# Substitutions in a minibinder modelled against a LuxR-type helix-turn-helix domain

## The starting interface

The target was an HTH luxR-type domain-containing protein from Actinomycetes, possibly a single domain of it. The binder had 94 residues.

Target sequence: MVGKPVLDEEDLRLLRLLAAGLPLETVARQLGLSERTVRRRIRAVCDRLGVNAPIQAVVWAVRRGML

Starting design: MSERKKLIEELLEKLEKVKNVSDEEFAKHVKEMLEIASSIGLDPDDPKSSELGNIKVFLGNSFRSDDEEFKRRLRRLIFVYYERLKEKVEKENQ

Structure prediction before any mutation:
Amino acid sequence: MVGKPVLDEEDLRLLRLLAAGLPLETVARQLGLSERTVRRRIRAVCDRLGVNAPIQAVVWAVRRGML
Amino acid sequence: MSERKKLIEELLEKLEKVKNVSDEEFAKHVKEMLEIASSIGLDPDDPKSSELGNIKVFLGNSFRSDDEEFKRRLRRLIFVYYERLKEKVEKENQ
Repeated sequence: MVGKPVLDEEDLRLLRLLAAGLPLETVARQLGLSERTVRRRIRAVCDRLGVNAPIQAVVWAVRRGML
Repeated sequence: MSERKKLIEELLEKLEKVKNVSDEEFAKHVKEMLEIASSIGLDPDDPKSSELGNIKVFLGNSFRSDDEEFKRRLRRLIFVYYERLKEKVEKENQ
């Protein structure tokens, strides 16, 4: 039933930066990644959560007290 | 000035007026602000579109929820994006 958490610490770090309202280029810079890689990771998070847009992933995490 | 710009400024003005009110008082204004945000429409070529869309999403989730802690956290996020939106509008008005 429950094994690995659906969001790991790197996912939450990404979502915190998005929740802070930072532009994507700033998110990428703070993570040491390209914007393309950040978009890919956001897409992967959204797919795992079953949501259609990055802000919905933020809402999902907020609802559960994770942000 | 365009109707879109007037609606954006109206949304900012409404948010400013409720920035420092109680959570209970803020909640009374959520429906109105959501209606304004919904009428603006999103334009992917507009650099303000991310802030506008996110504020609309947070207002919508707040309007649909009875969970007070969740609504408090959404309010905090609304004002994060409000500040960024306000900065962009101010730059455009220079």

The binder presented two helices. On helix 3, Asn54, Val57 and Phe58 gathered around target Ile55, while Phe58 and Asn61 met target Val59. Helix 4 ran from Phe70 and Arg73, beside target Val62, to Tyr81 and Arg84, beside target Gly21.

Nothing was measured in a laboratory: every structure was predicted, and each effect was judged from the computed interface. Each variant was made from and compared with the parent, the best design up to that point. Substitutions always refer to the binder.

## Helix 4 and the adjoining face of helix 3

Variant 1 changed valine 57 to proline, leucine 77 to arginine and arginine 84 to lysine. The original residues touched target Ile55, Ala19 and Gly21, respectively. Predicted affinity decreased sharply, and the binder could not be placed reliably. Proline may have distorted helix 3, or a charge may have been unwelcome against the target's alanine.

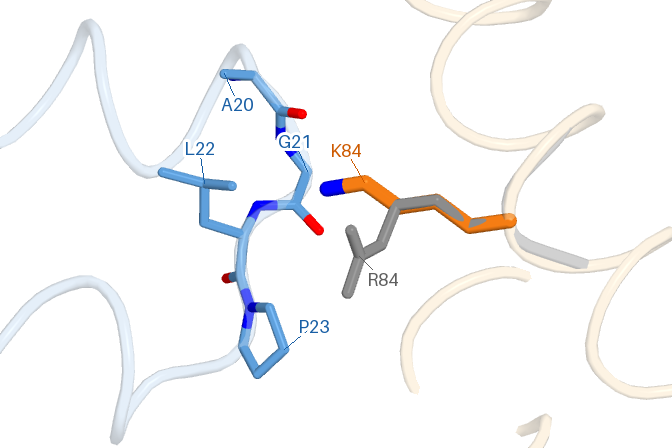
Arginine 84 to lysine on the parent's pose near target Ala20 and Gly21, with the old side chain gray, the new one orange and target residues blue. Each close-up shows one of several predicted models, with close polar atoms joined by dashes; some don't hold up in repeat predictions, and the text doesn't count them.

Variant 2 combined phenylalanine 58 to asparagine, arginine 73 to proline and arginine 84 to tyrosine. Phe58 had covered target Ile55 and Val59, while the arginines hydrogen-bonded to the target backbone, Arg73 at Gly65 and Leu67 and Arg84 at Gly21. The calculation strongly disfavored it and gave no dependable pose. Lost nonpolar surface and a proline within helix 4 were both plausible causes.

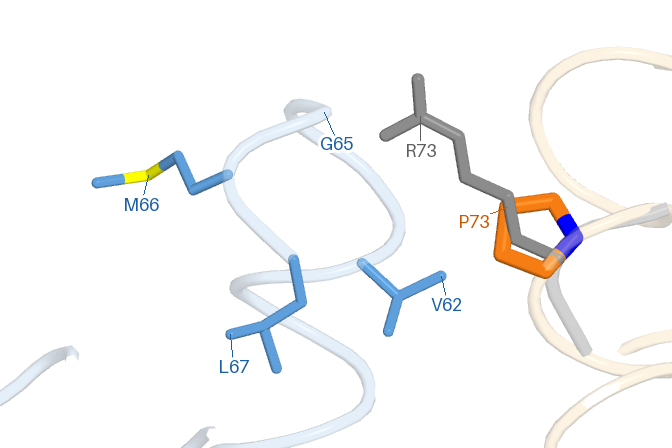
Arginine 73 to proline, laid onto the parent's pose near target Val62, Gly65 and Leu67.

In variant 3, phenylalanine 70 to lysine accompanied arginine 84 to glutamine. Phe70 had rested on target Val59, Val62 and Arg63, and Arg84 on target Gly21. This was a far poorer predicted binder, with uncertain placement. Lysine would probably cover the valines poorly and bring like charges together at target Arg63.

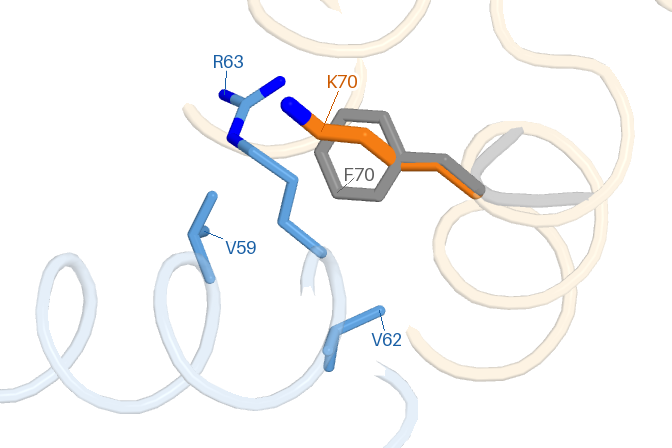
Phenylalanine 70 to lysine, laid onto the parent's pose near target Val59, Val62 and Arg63.

Variant 4 took asparagine 61 to isoleucine, phenylalanine 70 to aspartate and arginine 84 to isoleucine. Asn61 had hydrogen-bonded to target Arg63 and shared target Val59 with Phe70; Arg84 lay at target Gly21. It ranked much lower, and no trustworthy complex emerged. Neither charge had worked at position 70, suggesting a need for nonpolar coverage, although the missing Asn61 bond could also have mattered.

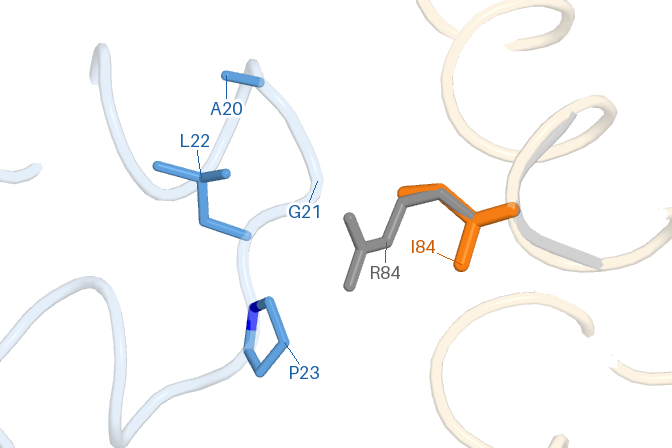
Arginine 84 to isoleucine, laid onto the parent's pose near target Ala20 and Gly21.

Variant 5 paired arginine 73 to serine with leucine 77 to valine, at residues that had reached target Val62, Gly65 and Leu67, and target Ala19, respectively. It underperformed badly in silico, leaving the pose unresolved. Both replacements were shorter and may have failed to span the gap.

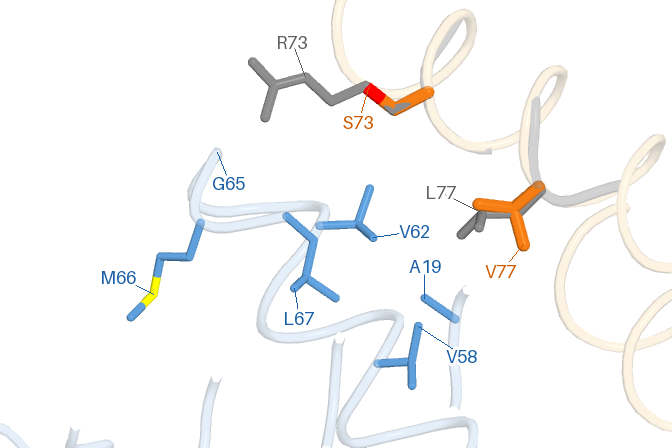
Arginine 73 to serine and leucine 77 to valine, laid onto the parent's pose near target Ala19, Val62 and Gly65.

## The rim facing target Leu18 to Gly21

Variant 6 changed valine 80 to alanine, tyrosine 81 to asparagine and arginine 84 to valine. Val80 had touched target Ala20; Tyr81 and Arg84 had flanked target Gly21, bonding to the backbone of Leu18 and Gly21, respectively. Predicted affinity increased greatly, and this became the parent. Asn81 hydrogen-bonded to the backbone of target Ala19 and Gly21 and lay against Ala20. Ala80 made no lasting contact, Val84 only grazed target Ala20, and binder Asn54 gained a bond to the target's Leu18 backbone. Smaller side chains perhaps let the helix settle against this exposed backbone, though their contributions were not separated.

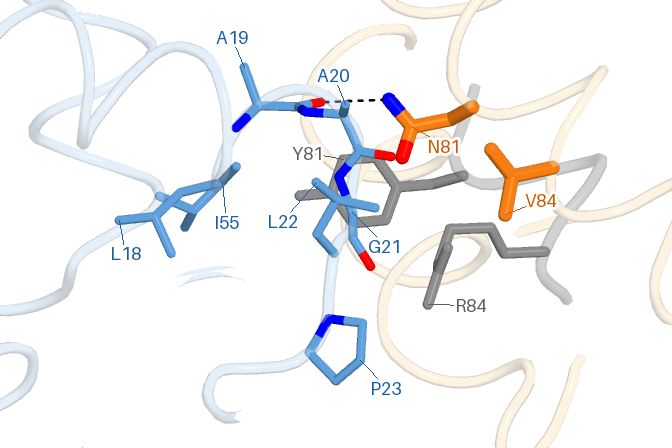
Tyrosine 81 to asparagine and arginine 84 to valine beside target Leu18, Ala19, Ala20 and Gly21.

Variant 7 introduced glutamate 51 to leucine and glutamate 90 to aspartate. Glu51 had brushed target Gly21, and Glu90 had no persistent contact. The calculation favored the pair, and both were carried forward. Leu51 sat against target Gly21, Asp90 remained out of contact, and binder Arg73 lost its bond to target Leu67. Leucine was the likelier contributor, since it can cover a glycine without burying a charge.

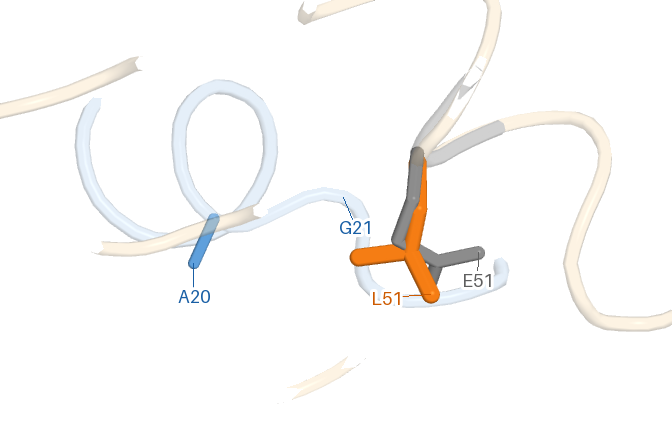
Glutamate 51 to leucine beside target Ala20 and Gly21.

## The patch around target Ile55 and Val62, and its edges

Variant 8 comprised arginine 73 to aspartate, leucine 74 to isoleucine and arginine 76 to leucine. Arg73 had lain against target Val62 and Gly65, Leu74 against Val62, and Arg76 had no regular partner. It ranked far lower, with no credible docking. Aspartate, short and unable to donate hydrogen bonds to backbone carbonyls, was probably a poor substitute for arginine.

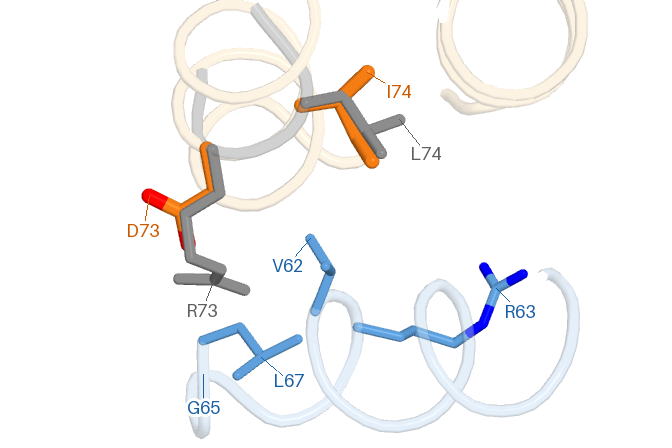
Arginine 73 to aspartate and leucine 74 to isoleucine, laid onto the parent's pose near target Val62 and Gly65.

Variant 9 changed phenylalanine 70 to tyrosine and leucine 74 to valine. Both old residues touched target Val62, and Phe70 also met Val59 and Arg63. The result was a poorer predicted binder. Tyr70 no longer reached target Val59, and Val74 scarcely met Val62. Binder Ala80 gained contact with target Ala20, but Ser50 and Asn54 lost their bonds to the target backbone. Thinner coverage of the valines may have explained the decline.

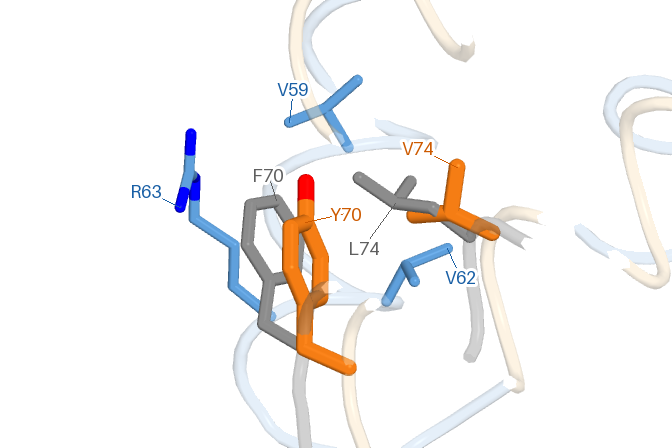
Phenylalanine 70 to tyrosine and leucine 74 to valine beside target Val59, Val62 and Arg63.

Variant 10 joined asparagine 54 to tyrosine with phenylalanine 70 to tryptophan. Asn54 had touched target Ile55 and bonded to the backbone of Leu18 and Ala19; Phe70 lay on target Val59, Val62 and Arg63. Predicted affinity fell steeply. Tyr54 met target Ala19 and Ile55 without those bonds, and binder residues 58, 61 and 70 all lost target Val59. The larger rings may have propped helix 3 away from the surface.

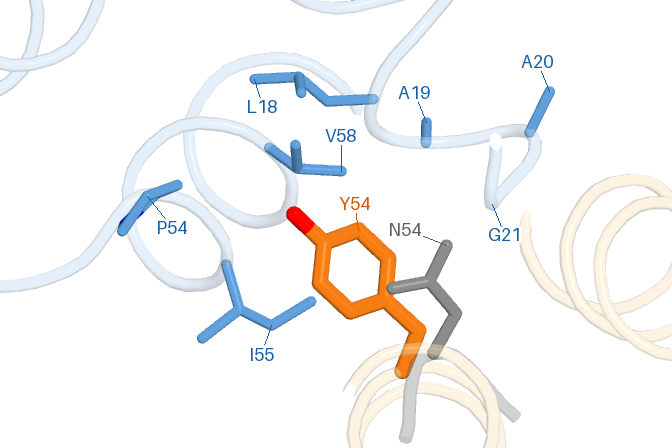
Asparagine 54 to tyrosine beside target Leu18, Ala19 and Ile55.

Variant 11 carried leucine 51 to valine, phenylalanine 58 to leucine, arginine 73 to lysine and leucine 74 to phenylalanine. Leu51 had touched target Gly21, Phe58 target Ile55, Val58 and Val59, Arg73 target Val62 and Gly65, and Leu74 target Val62. It ranked about level with the parent, which was retained. Val51 kept its contact, while Leu58 held only target Ile55. Lys73 bonded to the target's Leu67 backbone, and Phe74 spread over target Val59, Val62 and Arg63. These gains possibly offset the losses, which included the backbone bonds from binder Ser50 and Asn54.

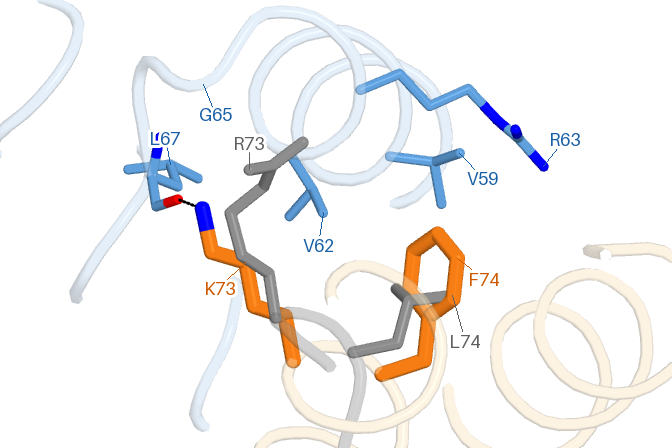
Arginine 73 to lysine and leucine 74 to phenylalanine beside target Val59, Val62, Arg63 and Leu67.

Variant 12 changed leucine 51 to glutamate and asparagine 54 to aspartate, at residues facing target Gly21 and target Leu18, Ala19 and Ile55, respectively. It was heavily disfavored by the calculation, and its position was indeterminate. Earlier parents had docked with Glu51, so suspicion fell on Asp54, or the two acids together, burying charge near backbone carbonyls.

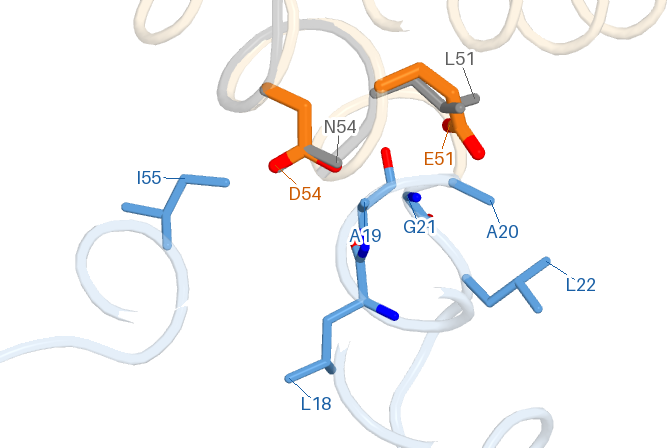
Asparagine 54 to aspartate and leucine 51 to glutamate, laid onto the parent's pose near target Leu18, Ala19, Gly21 and Ile55.

Variant 13 combined leucine 42 to tyrosine, valine 57 to threonine, phenylalanine 58 to leucine and arginine 73 to lysine. Leu42, in a loop, had no stable target contact. Val57 and Phe58 shared target Ile55, Phe58 also reached target Val58 and Val59, and Arg73 met target Val62 and Gly65. It outperformed the parent in silico, and all four substitutions were kept. Thr57 and Leu58 touched only target Ile55, Tyr42 stayed clear, and Lys73 lay on target Val62 while bonding to the Leu67 backbone. The contacts did not fully explain the gain, since Leu58 and Lys73 had also appeared in variant 11. The backbone bonds from binder Ser50 and Asn54 vanished again and so seemed dispensable.

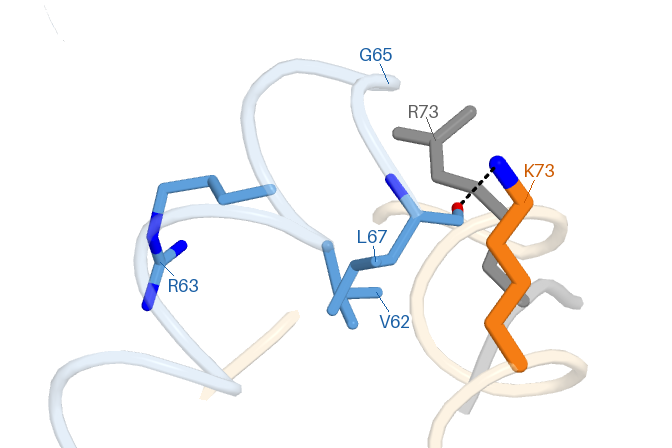
Arginine 73 to lysine beside target Val62, Gly65 and Leu67.

## Both sides of the interface, from target Ala19 to Leu67

Variant 14 took lysine 73 to tyrosine, leucine 74 to isoleucine and asparagine 81 to phenylalanine. Lys73 and Asn81 had bonded to the backbone of target Leu67 and Ala19, respectively, and Leu74 had skimmed target Val62. It was a much poorer predicted binder. The pose changed, putting Tyr73 on target Ile55, Ile74 loosely by Gly21, and Phe81 on target Ala19, Val58 and Val62. Replacing both polar anchors with rings may have removed what oriented helix 4.

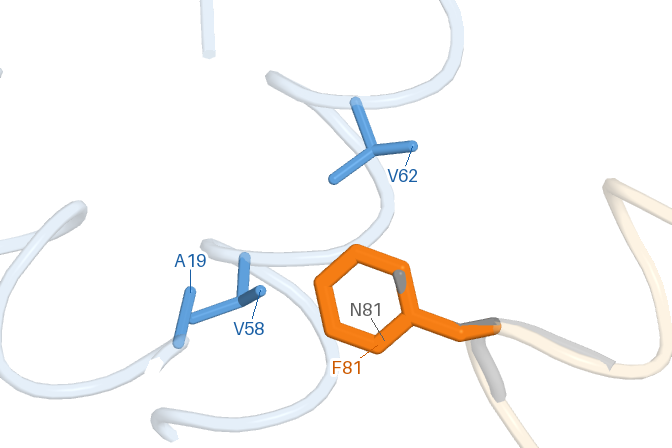
Asparagine 81 to phenylalanine near target Ala19, Val58 and Val62, with the parent laid onto the new pose.

Variant 15 paired leucine 58 to methionine with asparagine 81 to tyrosine, at residues contacting target Ile55 and the target's Ala19 backbone, respectively. Predicted affinity dropped markedly, and no convincing pose was found. Restoring the starting tyrosine may have undone part of variant 6's gain, although the more flexible methionine could have shared the blame.

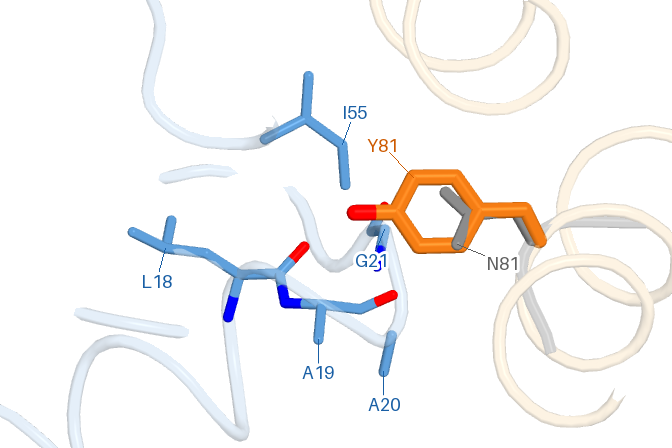
Asparagine 81 to tyrosine, laid onto the parent's pose near target Leu18, Ala19 and Gly21.

Variant 16 introduced leucine 58 to isoleucine, leucine 74 to phenylalanine, leucine 77 to lysine and alanine 80 to tyrosine. Leu58 and Leu77 had rested on target Ile55 and Ala19, while Leu74 and Ala80 lightly touched target Val62 and Ala20. It underperformed severely in silico and lacked a reliable placement. Phe74 had been tolerated in variant 11, making the charge at 77, the bulk at 80 or the branching at 58 likelier causes.

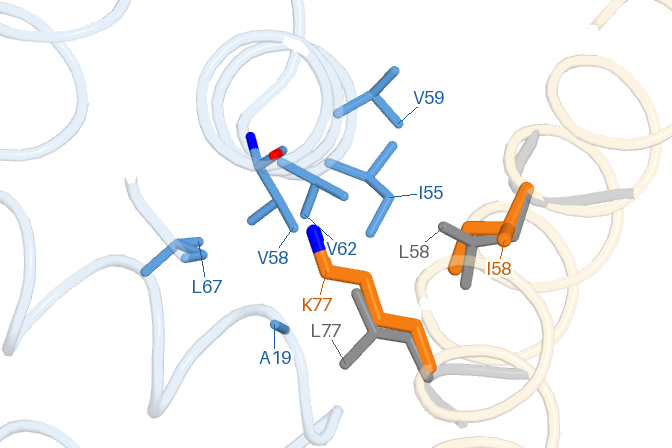
Leucine 77 to lysine and leucine 58 to isoleucine, laid onto the parent's pose near target Ala19, Ile55 and Val58.

Variant 17 changed asparagine 54 to glutamine and phenylalanine 70 to tyrosine. Asn54 had touched target Ile55, and Phe70 target Val59, Val62 and Arg63. It ranked far below the parent. Gln54 kept its contact, and Tyr70 gained a hydrogen bond to target Arg63 but, as in variant 9, lost Val59. The new bond apparently could not compensate for that loss or for the longer side chain at 54.

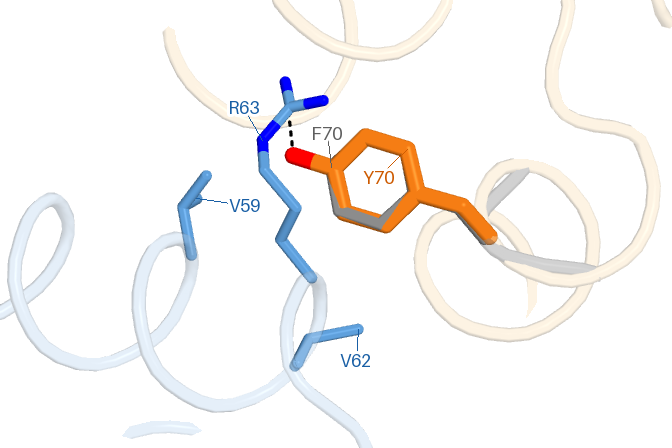
Phenylalanine 70 to tyrosine beside target Val59, Val62 and Arg63.

## The final interface

Variant 13, which included the substitutions of variants 6 and 7, was the best design. It ranked far higher than the start, and its interface was predicted with confidence.

Final design: MSERKKLIEELLEKLEKVKNVSDEEFAKHVKEMLEIASSIGYDPDDPKSSLLGNIKTLLGNSFRSDDEEFKRKLRRLIFANYEVLKEKVDKENQ

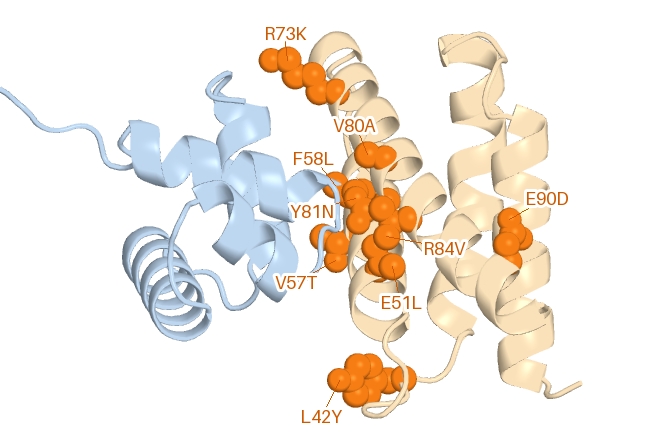
The final complex, with the target pale blue, the binder pale orange and side chains that differ from the start as orange spheres.

The predictions favored close, largely nonpolar coverage of the target's helical surface, although no substitution was tested alone. Binder Phe70 covered target Val59, Val62 and Arg63, and Leu77 covered target Ala19; every variant replacing either ranked lower. Target Ile55 suited a cluster of Asn54, a compact valine or threonine at 57, and leucine or phenylalanine at 58. An aliphatic residue at 51 suited target Gly21.

Around that core, the calculation favored hydrogen-bond donors of suitable length: Asn61 for target Arg63, lysine or arginine at 73 for the backbone near target Leu67, and Asn81 for the backbone of target Ala19, with small neighbors at 80 and 84. It disfavored variants with proline in either helix, charge at 54, 70 or 77, short side chains at 73, larger ones at 54 or 70, or aromatic rings at 80 or 81.